How does a binder grip a surface where oily side chains lie right beside charged ones? Burying the former is favorable, but stripping water from the latter has a cost unless they find partners. That is the problem posed by this site on a bacterial DUF4143 domain-containing protein, and the binder facing it is a nanobody. Every structure and outcome here is a computed prediction, with no assay behind it.

Target, possibly a single domain of the protein: MGIENFNNLLAHPVVGGSWEGFVIENIMSVAPARMQPYFYRSAGGAEADLILEFADGKKWAIEIKRNSAPSLSKGFYIACEDIQPDKRFVIYSGKDTFPMGDGVIATSLNAVMEEIMNY

Starting nanobody: QVQLVESGGGLVQAGGSLRLSCAASGSTISNLTVGWYRQAPGKQRDFLAVIPSDGKAHYADSVKGRFTISRDNAKNTAYLQMNSLKVEDTAVYYCAAFRRGGTITDYWGQGTQVTVSS

Structure prediction before any mutation:
Amino acid sequence: MGIENFNNLLAHPVVGGSWEGFVIENIMSVAPARMQPYFYRSAGGAEADLILEFADGKKWAIEIKRNSAPSLSKGFYIACEDIQPDKRFVIYSGKDTFPMGDGVIATSLNAVMEEIMNY
Amino acid sequence: QVQLVESGGGLVQAGGSLRLSCAASGSTISNLTVGWYRQAPGKQRDFLAVIPSDGKAHYADSVKGRFTISRDNAKNTAYLQMNSLKVEDTAVYYCAAFRRGGTITDYWGQGTQVTVSS
Repeated sequence: MGIENFNNLLAHPVVGGSWEGFVIENIMSVAPARMQPYFYRSAGGAEADLILEFADGKKWAIEIKRNSAPSLSKGFYIACEDIQPDKRFVIYSGKDTFPMGDGVIATSLNAVMEEIMNY
Repeated sequence: QVQLVESGGGLVQAGGSLRLSCAASGSTISNLTVGWYRQAPGKQRDFLAVIPSDGKAHYADSVKGRFTISRDNAKNTAYLQMNSLKVEDTAVYYCAAFRRGGTITDYWGQGTQVTVSS
């Protein structure tokens, strides 16, 4: 099917010291018990930087962008079609939160951490 | 609560220009992010542009270079300047405002129709 290559990103040494690694480390610092982080790629071109799977089986798909101009990649859209996540975020360098279409919310790292803490 | 009213929509020829206004009442928009969205019949609402309180606007790729969002906090109003309009820009255009917080609080206008003829 279309779901392959789930991995635990927190074990990889190179994640530390990057913006993506910084984002993931902060998310995991507020993670509820048994939440599992993954990345997702498929042969069909799906690509999501971070998938969070919660103990109740719900999934959040997260794209991580360094710059202030958030955009949806085709790979992220395909990943969302494959995974059917319950929430969809683009984390970017700005502090404002706004919808981008297709159920995707552009927002800050701190806002996503707050959403997780309220889980 | 903030109430938003769009105006400035109408019929315009392809290649033409139109300026939409979003007048806010009830509270100031000075600390809100204001955005413009559009929806064609039978389609999902599309993101076009946002202007946060700091004034650093963001645009969808489909309108970058043609559309400009701005705000006038003294008049409690936001604007969308639309240039080089195309038939595919035909839609109902919505103004929205977003409050920062632990959850997204949003306010939406009723929409204004823009029709671009060839």

Numbering runs sequentially along each chain, not by an antibody scheme. Initially, the nanobody's Tyr37, Phe47, Val50, His58 and Phe98 gather around the target's Phe98, Pro99 and Met100, while its Thr33 and Arg100 engage the target's Asp96. Both chains have a Phe98, so watch whose is meant. This design is our first reference, replaced only when a variant outranks it.

## Round 1: G102Q

What does G102Q do in the nanobody's CDR3 loop? It is predicted to weaken binding. Gly102 only grazes the target's Glu114 and Glu115, and with glutamine the complex cannot be placed reliably. The loop may lack room for a long side chain.

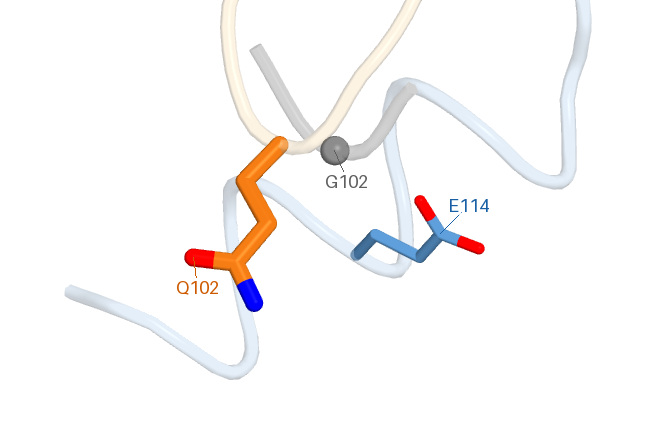
G102Q near the target's Glu114, with the old side chain gray, the new one orange and target residues blue. In every panel, a dashed line is a polar contact in that particular model; only those that persist from model to model count as bonds in the text.

## Round 2: V50W+F98M+R100N

How does V50W+F98M+R100N, spanning CDR2 and CDR3, fare? Predicted affinity falls sharply. The nanobody's Val50 and Phe98 lay against the target's Phe98, and Arg100 formed a salt bridge with its Asp96. No dependable model of binding emerges, and we cannot single out a culprit.

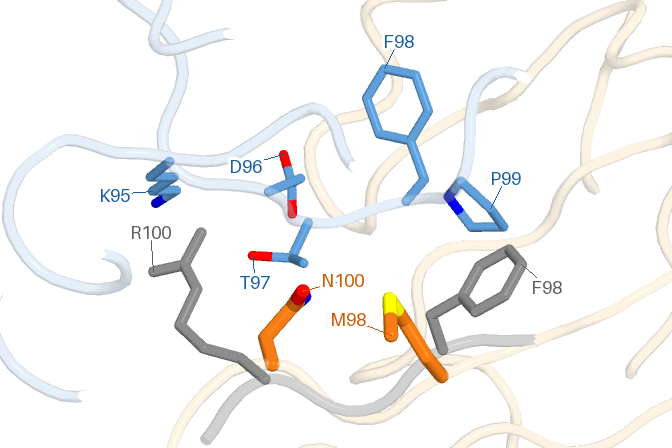
F98M and R100N, laid onto the earlier pose, beside target residues Lys95 through Pro99.

## Round 3: T33Y

What about T33Y in CDR1? The ranking is essentially unchanged. Tyrosine keeps threonine's hydrogen bond to the target's Asp96 and also leans on that residue. But the nanobody shifts, losing the Arg100 salt bridge among other contacts, so gains and losses may cancel. Thr33 stays.

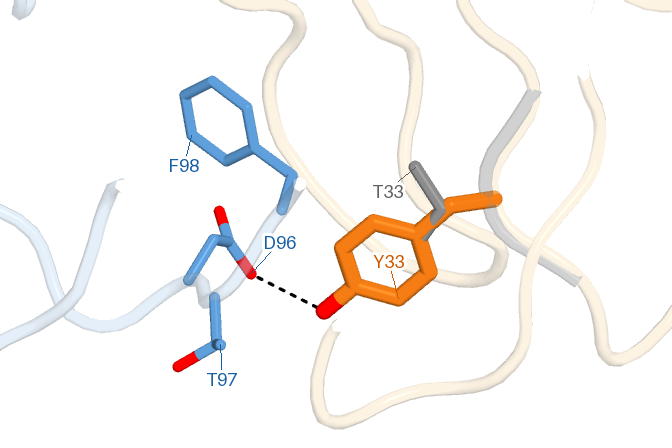
T33Y beside the target's Asp96, Thr97 and Phe98, with the old binder laid onto the new pose.

## Round 4: H58L

What comes of H58L in CDR2? The variant is predicted to bind more tightly. Histidine touched the target's Phe98 and hydrogen-bonded to its Ser68 backbone; leucine meets Tyr92 and Phe98. The pose moves, and the nanobody's Thr33 loses its bond to the target's Asp96. A nonpolar side chain apparently suits these aromatic neighbors well enough to compensate. This becomes the reference.

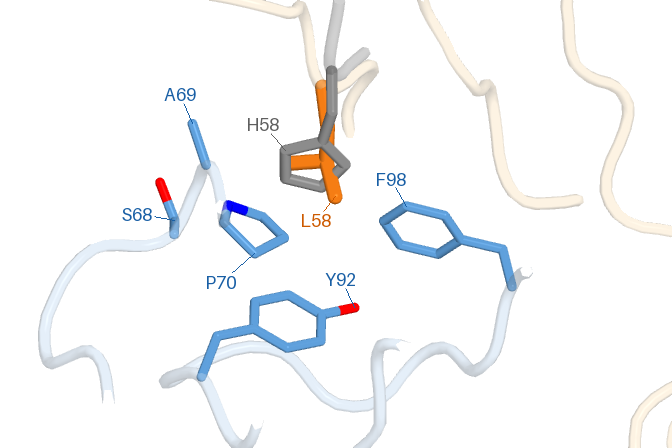
H58L among the target's Ser68, Ala69, Pro70, Tyr92 and Phe98.

## Round 5: G102S

Does G102S alter the prediction? Hardly at all. Glycine brushed the target's Glu115, whereas serine finds no lasting partner. Set beside glutamine, this suggests that a small side chain is tolerated here. The reference keeps glycine.

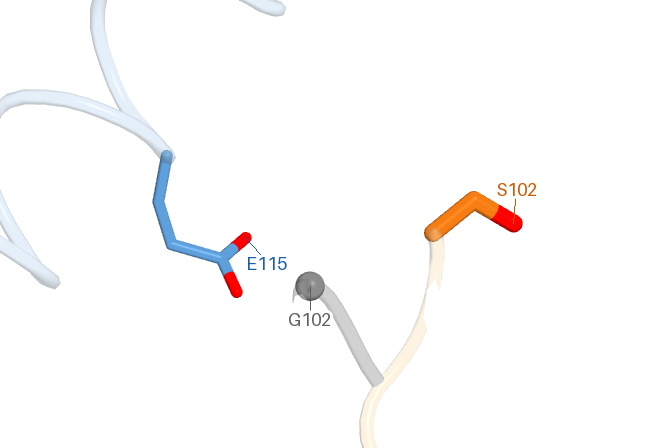
G102S near the target's Glu115.

## Round 6: V50F

Where does V50F, in CDR2, rank? Level with the reference, so it is set aside. Phenylalanine adds the target's Asp96 to valine's contact with Phe98. The pose shifts and the nanobody's Arg45 gains hydrogen bonds to the target backbone, but its Phe47 and Leu58 lose hydrophobic contacts, which looks like an even trade.

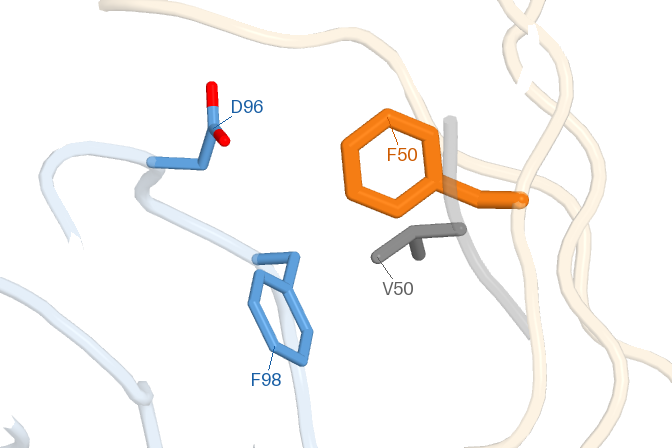
V50F beside the target's Asp96 and Phe98.

## Round 7: L58I

Does moving a methyl branch, as in L58I, matter? Predicted affinity holds steady. Isoleucine keeps the target's Phe98 and exchanges Tyr92 for Ala69 and Pro70. Either aliphatic shape seems to serve, and leucine remains.

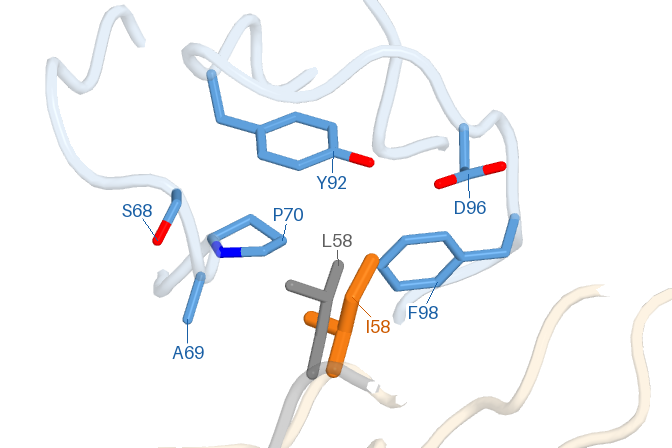
L58I amid the target's Ala69, Pro70, Tyr92 and Phe98.

## Round 8: F98D

What follows from F98D in CDR3? It is expected to hurt badly. The nanobody's ring rested on the target's Phe98 and Pro99, and with aspartate no trustworthy complex is found. A carboxylate would probably lose water there without gaining a partner.

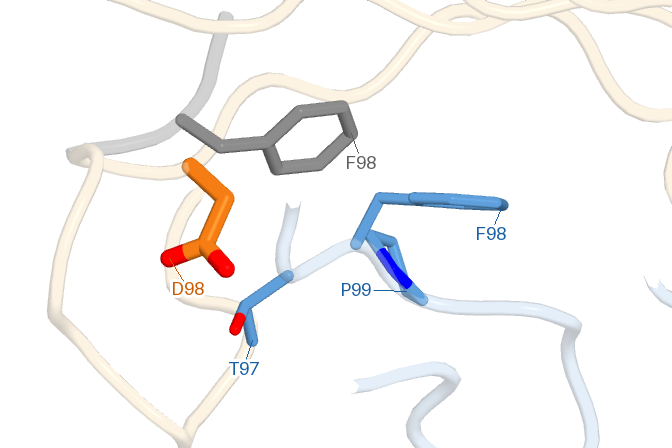
F98D facing the target's Thr97, Phe98 and Pro99.

## Round 9: K56R+F98M+G102S

And K56R+F98M+G102S, across CDR2 and CDR3? It ranks higher, and all three substitutions enter the reference. Neither lysine nor arginine at 56 holds the target, and Ser102 only skims its Thr97. Flexible, nonpolar Met98 keeps the target's Phe98 and Pro99 while reaching Thr97 and Ile105.

The nanobody also resettles: Thr103 hydrogen-bonds to the target's Glu115, Asp106 meets Pro99, Trp108 meets Met100, and Ile104 comes away. Methionine is a tempting explanation, but it is never tested alone, so the credit belongs to the set.

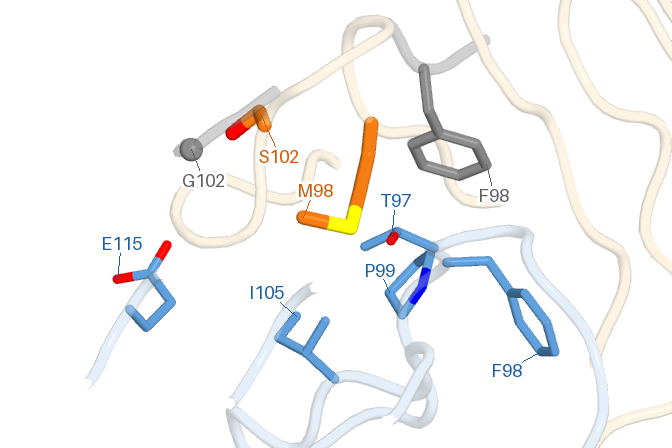
F98M and G102S with the target's Thr97, Phe98, Pro99, Ile105 and Glu115.

## Round 10: T33D+P52Y+L58P

How does T33D+P52Y+L58P, in CDR1 and CDR2, compare? It ranks far lower. Thr33 lay lightly against the target's Thr97 and Phe98, Pro52 against its Asp96, and Leu58 against its Phe98. The variant's placement is too uncertain to interpret. Added charge, added bulk or a constrained backbone could each be responsible.

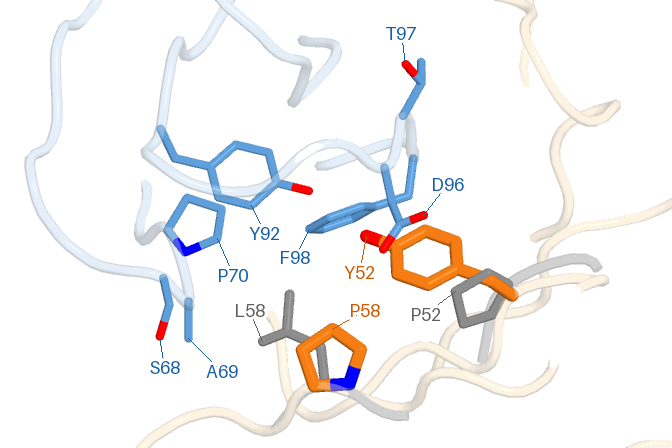
P52Y and L58P, laid onto the earlier pose, near the target's Tyr92, Asp96 and Phe98.

## Round 11: I104S

What is the effect of I104S in CDR3? Predicted affinity rises, and serine is carried forward. Ile104 no longer had a steady partner, and serine scarcely reaches the target's Ile105, so the contacts do not explain the gain. Perhaps a small polar residue sits better where an oily one went unused.

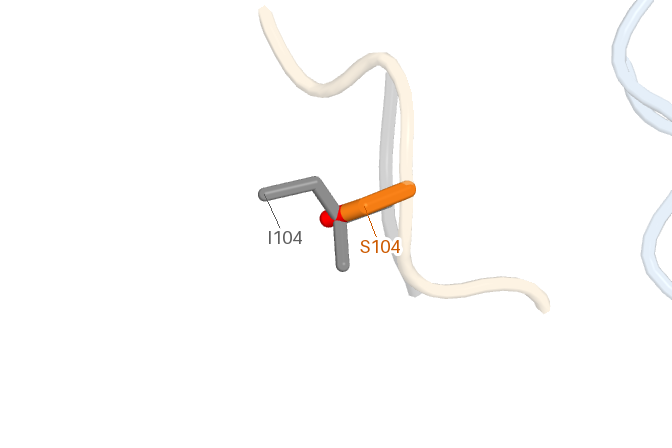
I104S, with no target residue close enough to draw.

## Round 12: D106L

What happens with D106L, further along CDR3? Binding is predicted to be much weaker. Leucine touches the target's Pro99, just as aspartate did. Elsewhere, the nanobody's Trp108 leaves the target's Met100 and Gly101, Gln44 leaves Lys74, and Arg100 approaches the like-charged Lys95. Aspartate may help hold the loop in a useful arrangement.

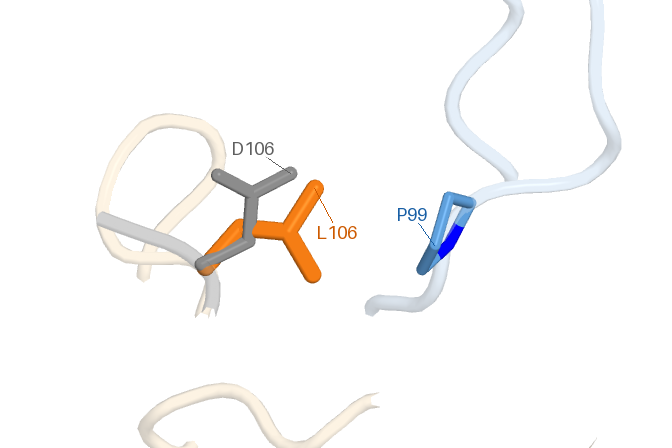
D106L at the target's Pro99, with the old binder laid onto the new pose.

## Round 13: L58I+T103K+D106N

Where does L58I+T103K+D106N land? Far below the reference. Ile58 keeps the target's Phe98 and adds Ala69, while Lys103 turns a hydrogen bond with Glu115 into a salt bridge. Yet Asn106 has only a faint hold on Pro99, and in the shifted pose the nanobody's Met98 loses the target's Thr97 and Ile105. L58I was neutral earlier, so suspicion falls on the other two, without separating them.

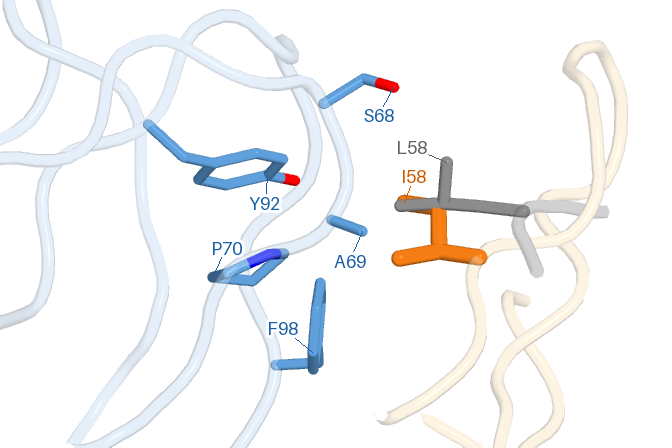
L58I near the target's Ala69, Pro70, Tyr92 and Phe98.

## Round 14: V50W

What does V50W do by itself? The design is predicted to bind more weakly. Tryptophan spreads beyond the target's Phe98 to Pro70, Tyr92, Met100 and Ala106, but the nanobody's Phe47 and Leu58 lose their holds on Met100 and Phe98, respectively. Phenylalanine displaced the same contacts at no net cost, so the larger ring may simply be too bulky.

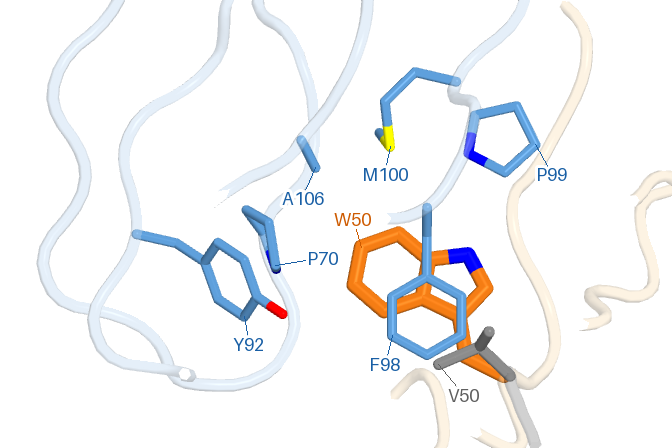
V50W among the target's Pro70, Tyr92, Phe98, Met100 and Ala106.

## Round 15: T33G

How much does T33G change? Predicted affinity drops steeply. Threonine's slight contact with the target's Thr97 and Phe98 disappears, and the nanobody's Trp108 loses the target's Met100. That hardly accounts for so large a fall. Since tyrosine was tolerated earlier, glycine's backbone freedom may be unsettling CDR1.

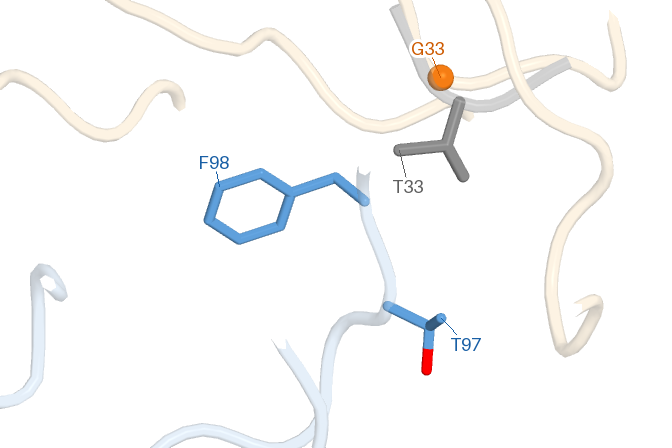
T33G near the target's Thr97 and Phe98.

## Round 16: V50I

Does the extra carbon of V50I register? The prediction scarcely moves, and valine stays. Isoleucine touches the target's Asp96 as well as Phe98, while the nanobody's Gln44 loses the target's Lys74. Moderate growth here seems to buy nothing.

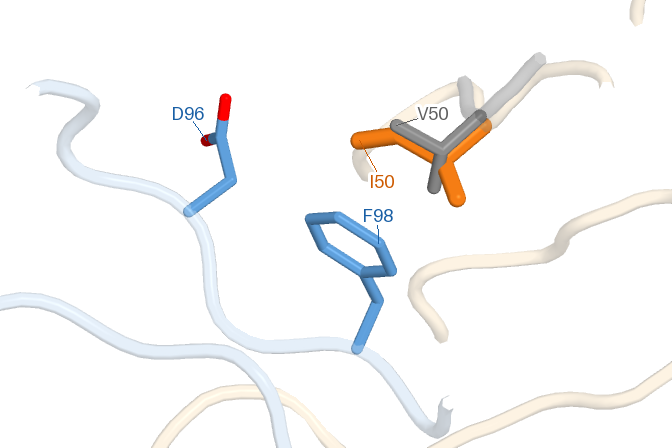
V50I next to the target's Asp96 and Phe98.

## Round 17: T103M

What does T103M bring to CDR3? It is expected to help, and it joins the reference. Threonine hydrogen-bonded to the target's Glu115; methionine instead lies along Phe89, Thr107, Ala111 and Glu115, between strand and helix. The nanobody's Arg45 also gains a salt bridge to the target's Asp102. Covering this partly nonpolar patch plausibly outweighs the lost hydrogen bond.

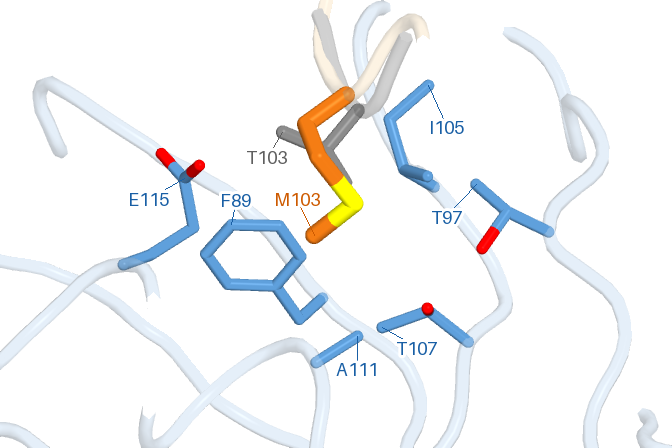
T103M among the target's Phe89, Thr107, Ala111 and Glu115.

## What the target wants

The best design carries K56R+H58L+F98M+G102S+T103M+I104S. It ranks far above the start, and its interface is modelled with confidence.

Final nanobody: QVQLVESGGGLVQAGGSLRLSCAASGSTISNLTVGWYRQAPGKQRDFLAVIPSDGRALYADSVKGRFTISRDNAKNTAYLQMNSLKVEDTAVYYCAAMRRGSMSTDYWGQGTQVTVSS

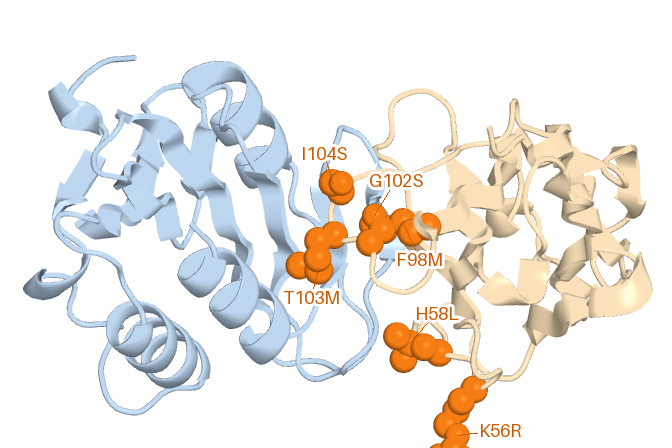
The final complex, with the target pale blue, the binder pale orange and side chains that differ from the start as orange spheres.

The predictions favor nonpolar cover for the target's Phe98, Pro99 and Met100, supplied by the nanobody's Tyr37, Phe47, Val50, Met98 and Trp108, with Tyr37 also hydrogen-bonding to the backbone of the target's Pro99. They favor leucine or isoleucine at nanobody position 58, and methionine at 103 reaching toward the target's Phe89. Around this core, the nanobody's Arg45 and Asp54 pair with the target's Asp102 and Lys95, though neither is tested by substitution.

In the nanobody's loops, the predictions favor a small residue at 102, serine at 104, aspartate at 106 and a side chain retained at 33. They disfavor aspartate at 98, tryptophan at 50, glutamine at 102, leucine at 106 and glycine at 33. A new contact is no guarantee of higher predicted affinity, so look also at what the rest of the interface gives up.